The target is a CENP-V/GFA domain-containing protein from Vibrio, possibly just one domain of it. The binding site is a patch of strands and adjoining loops, and the binder is a 124-residue nanobody.

Target sequence: MANTGKCLCGNVSLTVESVTGEVLACHCQSCRRWASGAFMPFNAGESIALDGVDSIKIHQSSDHGERAFCSNCGSSLYFFYKPDSTYMVSTGLFEDTSSFSLTKQIFTEEKPSFYELS

Starting nanobody: EVQLVESGGGLVQPGGSLRLSCAASGRISDNYLGGWYRQAPGKGRELVAGIILSNGLKGYADSVKGRFTISRDNAKNTLYLQMNSLRPEDTAVYYCAFKNIYVGDPDGGDYSYWGQGTLVTVSS

Residues are numbered sequentially along each chain, with no antibody numbering scheme, and every change is to the binder. All structures and outcomes here are computed predictions, not laboratory measurements.

The first round tries I101G in CDR3, where the isoleucine rests against target I58 and shares a backbone hydrogen bond with it. The change is predicted to be about neutral for affinity, so the starting design remains the current lead. Glycine keeps the backbone bond but loses the side-chain contact. Binder I52 now reaches target I58, among other shifts, which may compensate.

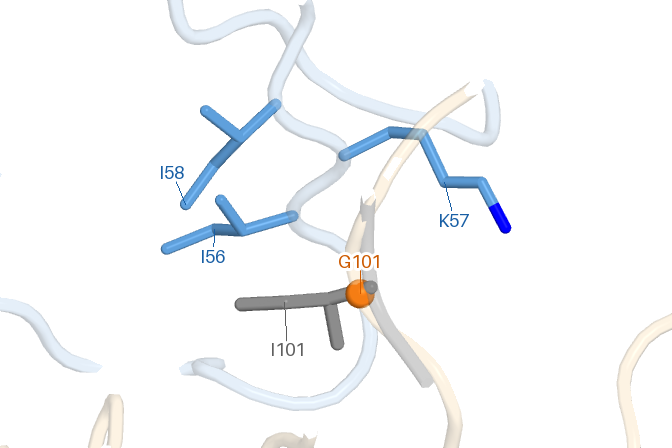
I101G beside target I56, K57 and I58, with the old side chain gray, the new one orange and target residues blue, as in all close-ups. These views use one predicted model apiece and draw its polar contacts as dashes; the text follows the consensus of the predictions, so the two can differ.

Next, L33R replaces a CDR1 leucine that lies against target V53. The predicted interaction is badly undermined, and the change is dropped. No reliable binding arrangement emerges, perhaps because a long, charged side chain suits this small hydrophobic contact poorly.

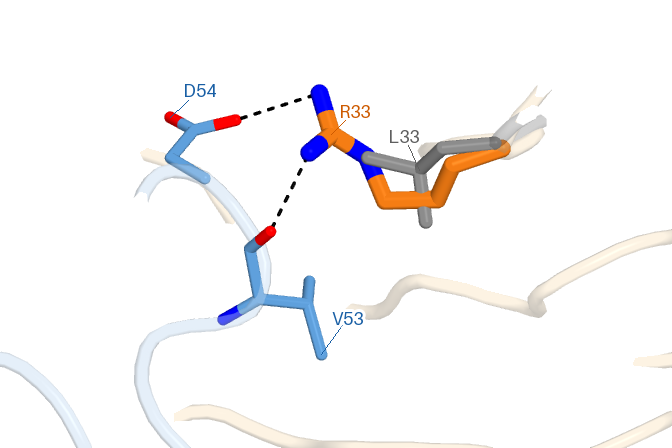
L33R with target V53 and D54.

N55G removes a CDR2 asparagine that hydrogen-bonds to target Y87. This form is predicted to grip the target more tightly and becomes the current lead. Glycine only grazes target F80 and Y87, but its neighbors gain contacts: binder I52 with target I56, binder L57 with target Y78, and binder S54 with target E66 through a hydrogen bond. Losing the side chain probably lets the loop settle better.

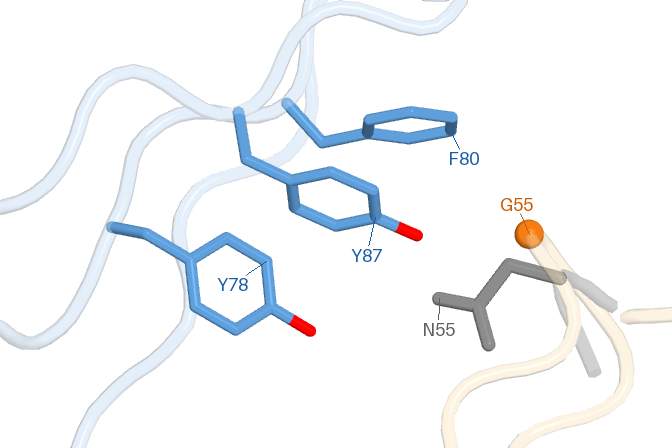
N55G with target Y78, F80 and Y87.

L57K alters the CDR2 leucine nestled among target I48, L50, Y78 and Y87. It is predicted to leave a much poorer binder than the current lead and is discarded. The nanobody has no dependable placement, plausibly because burying a charge among these hydrophobic and aromatic residues is costly.

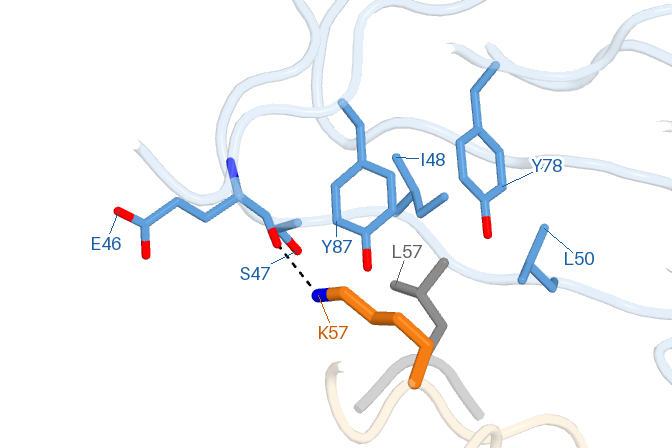
L57K with target E46, S47, I48, L50, Y78 and Y87.

The following round combines G59L, V103Y and D110S. In CDR2, G59 skims target L50 and V53. In CDR3, V103 contacts target K57, H59 and F69 and bonds to target I58 backbone to backbone, while D110 brushes target K57. One would expect this variant to bind far more weakly, and it is not kept. Its placement is uncertain. Added bulk at 59 or 103 could crowd the interface, but no single change can be blamed.

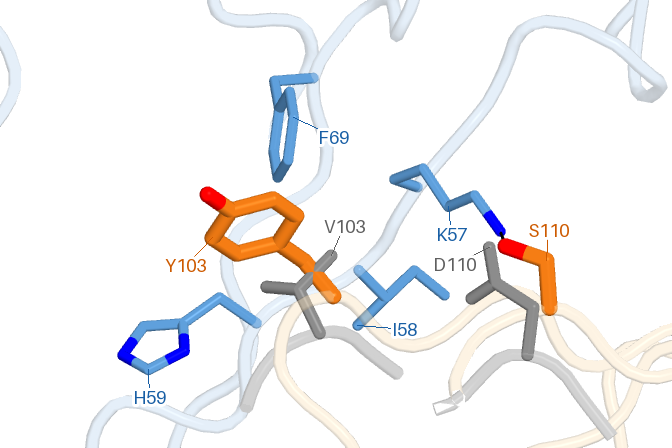
V103Y and D110S with target K57, I58, H59 and F69.

I101T returns to the isoleucine that touches target I58 and bonds to its backbone. Predicted affinity decreases, so the current lead stands. Threonine keeps the backbone bond and loses the side-chain contact, while binder I52 shifts from target I56 to I58. Glycine gave up the same contact harmlessly in the starting design, so the cost may come from a polar group beside target I58, or from the altered CDR2.

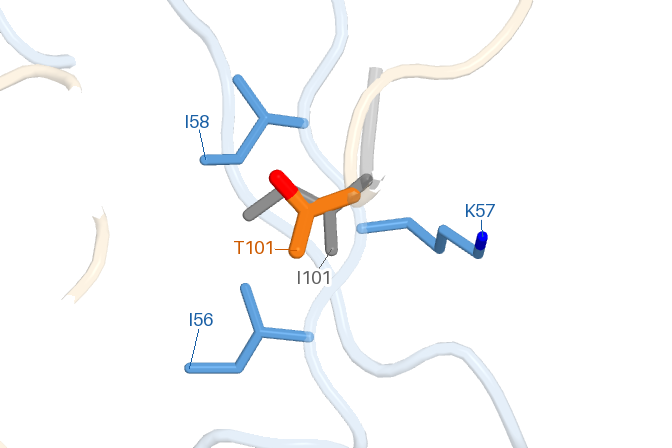
I101T with target I56, K57 and I58.

G50D adds an acidic side chain in CDR2, where the glycine only just meets target V53. The change is predicted to be strongly affinity-reducing and is dropped. No convincing complex forms in the prediction. Aspartate may lack room beside target V53, or be repelled by target D54.

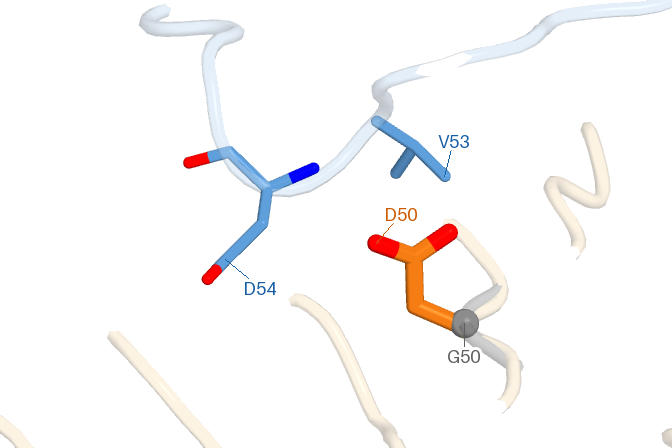
G50D, overlaid on the earlier design's pose, with target V53 and D54.

Y102F removes the hydroxyl from a CDR3 tyrosine that lies against target I58, Q60 and E66 and hydrogen-bonds to that glutamate. The predicted interaction is greatly reinforced, making this the current lead. Phenylalanine keeps all three contacts without the hydrogen bond, and the backbone bond between binder K58 and target L50 also disappears. The ring seems to be what matters, and the hydroxyl may cost more to strip of water than its bond repays.

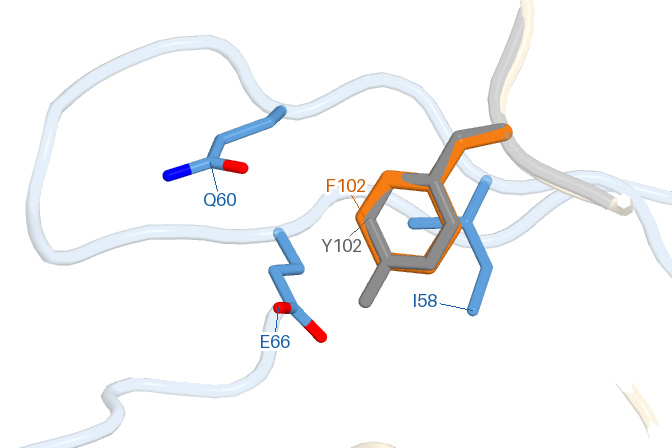
Y102F with target I58, Q60 and E66.

S29T changes a CDR1 serine with no lasting target contact. This form is predicted to grip about as tightly as the current lead and is not adopted. Threonine also stays clear of the target, which probably explains the indifference, although the backbone bond from binder K58 to target L50 returns.

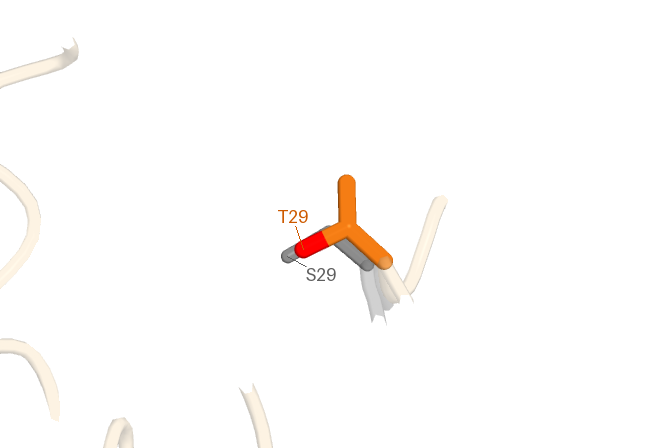
S29T, with no target residue near enough to draw.

Another round joins N31R and Y32F in CDR1 with G104D in CDR3. None of the old residues touches the target consistently. The trio is predicted to make a better binder, and all three enter the current lead. Binder R31 and F32 still make no stable contact, whereas D104 sits against target H59 and Q60, hydrogen-bonding to the histidine and to the glutamine's backbone. That makes D104 a plausible contributor, but no variant separates it from the other two.

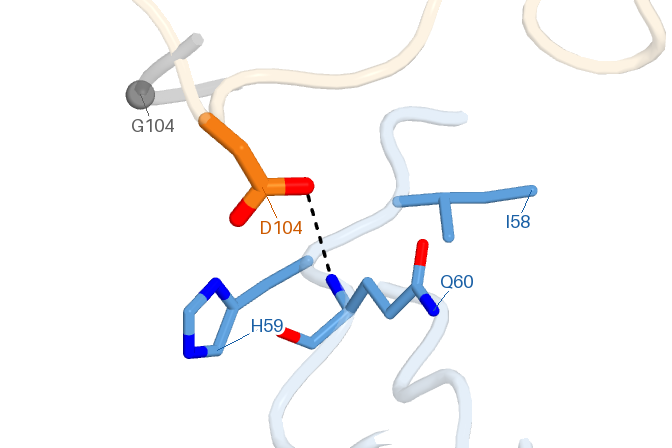
G104D with target I58, H59 and Q60.

G56F puts a ring on a CDR2 glycine that lightly brushes target Y87. One would expect much weaker binding from this variant, and it is set aside. Phenylalanine finds no regular partner, and binder L57 loses its contact with target S47. The loop may need a backbone shape that glycine adopts most easily.

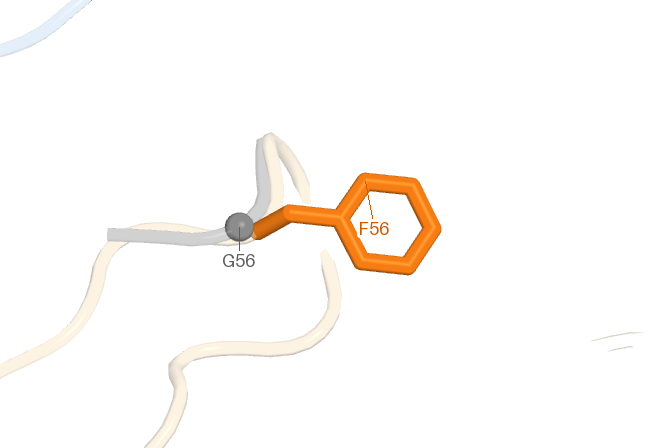
G56F, with no target residue close enough to show.

K58S shortens a CDR2 lysine whose backbone hydrogen-bonds to that of target L50. Predicted affinity is roughly maintained, and the current lead stays. Serine lacks the bond and makes only glancing contact with target L50 and V53, suggesting that neither the bond nor the lysine side chain is essential.

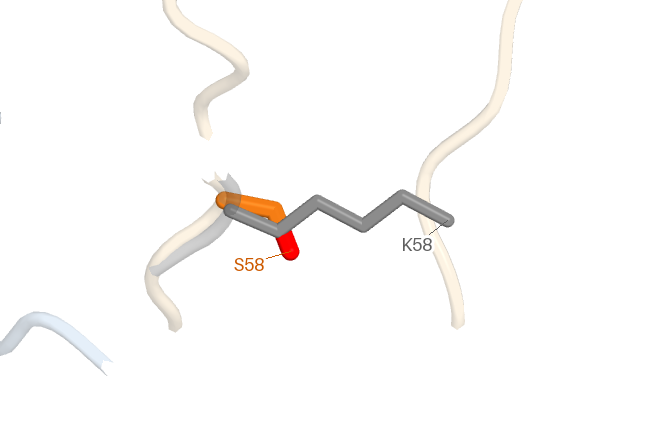
K58S, with no target residue within drawing range.

G55D revisits the glycine that grazes target F80 and Y87. The change is predicted to reduce affinity sharply and is discarded. Aspartate touches target F80 and hydrogen-bonds to Y87, but brings its negative charge close to target E66. Binder I52 loses target I56, and binder L57 loses target S47. As with asparagine, a side chain here seems to hinder the loop's fit, with repulsion probably adding to the cost.

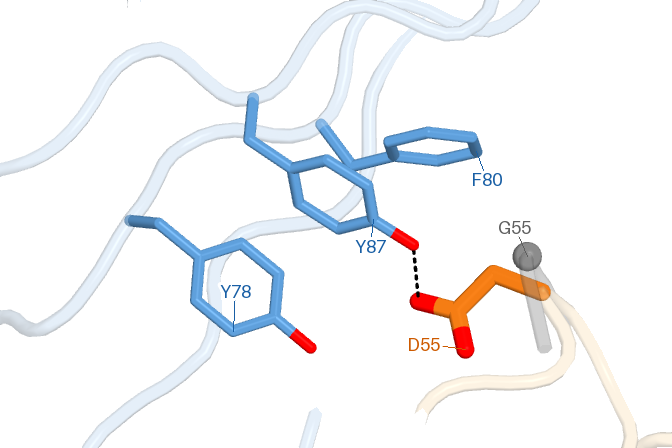
G55D with target Y78, F80 and Y87.

I52M, S54Y and F102M come together next. In CDR2, I52 contacts target I56 and S54 hydrogen-bonds to target E66, while F102 in CDR3 lies against target I58, Q60 and E66. The predicted interaction is severely undermined, and none of the three is kept. The complex cannot be modelled reliably. Crowding in CDR2 or loss of the ring at 102 could be responsible, but their effects cannot be separated.

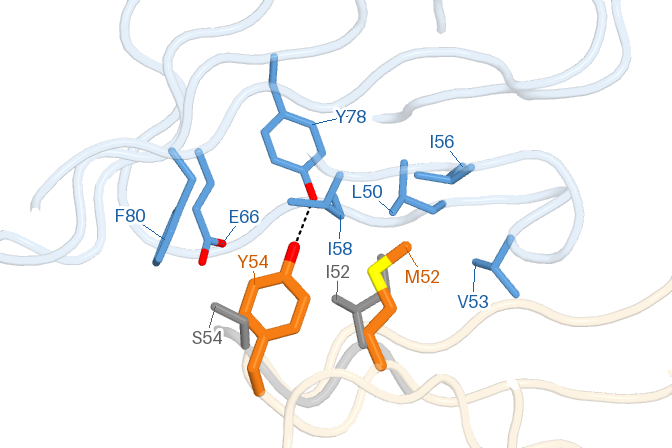
I52M and S54Y with target L50, V53, I56, I58, E66, Y78 and F80.

L33I swaps the leucine against target V53 for its isomer. This form is predicted to grip less tightly and is dropped. Isoleucine still touches target V53, so the contacts do not explain the loss. Together with L33R, it hints that leucine's shape matters as well as its hydrophobicity.

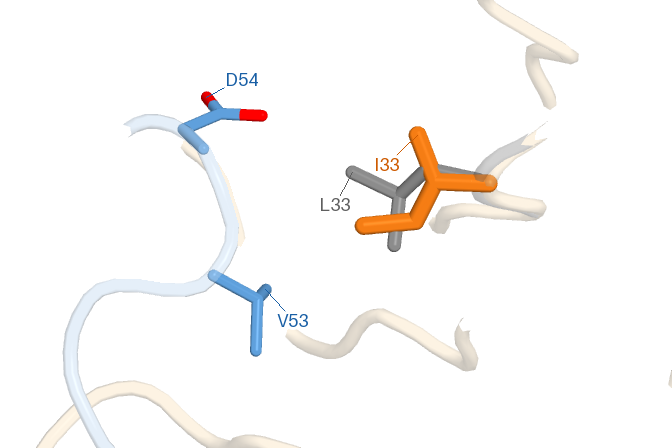
L33I with target V53 and D54.

The best design overall carries N31R, Y32F, N55G, Y102F and G104D. It is predicted to bind far better than the starting nanobody, with a confidently modelled interface.

Final nanobody: EVQLVESGGGLVQPGGSLRLSCAASGRISDRFLGGWYRQAPGKGRELVAGIILSGGLKGYADSVKGRFTISRDNAKNTLYLQMNSLRPEDTAVYYCAFKNIFVDDPDGGDYSYWGQGTLVTVSS

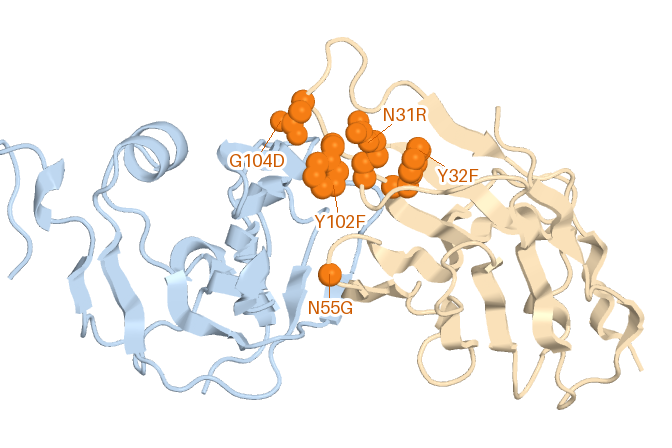
The final complex, with the target pale blue, the binder pale orange and side chains that differ from the start as orange spheres.

The predictions favor a binder whose CDR3 bonds to the backbone of target I58 through positions 101 and 103 and lays phenylalanine, rather than tyrosine, at 102 against target I58, Q60 and E66. Aspartate at 104 complements target H59 and Q60, though its benefit is not isolated. They also favor leucine at binder 57 in the hydrophobic patch around target I48, L50, Y78 and Y87, leucine at 33 against target V53, and glycine at 50, 55 and 56. The modelled interface further includes binder I52 against target I56, hydrogen bonds from binder S54 to target E66 and binder Y37 to target D54, and salt bridges from binder K65 and K99 to target D51 and D54, respectively. None of these residues is tested alone.

Binder positions 29 and 58 tolerate the small polar replacements tried. The predictions argue against positive charge at 33 or 57, aspartate at 50 or 55, a bulky ring at 56 and threonine at 101. At 55 and 102, they prefer giving up a side-chain hydrogen bond, apparently in return for a better fit.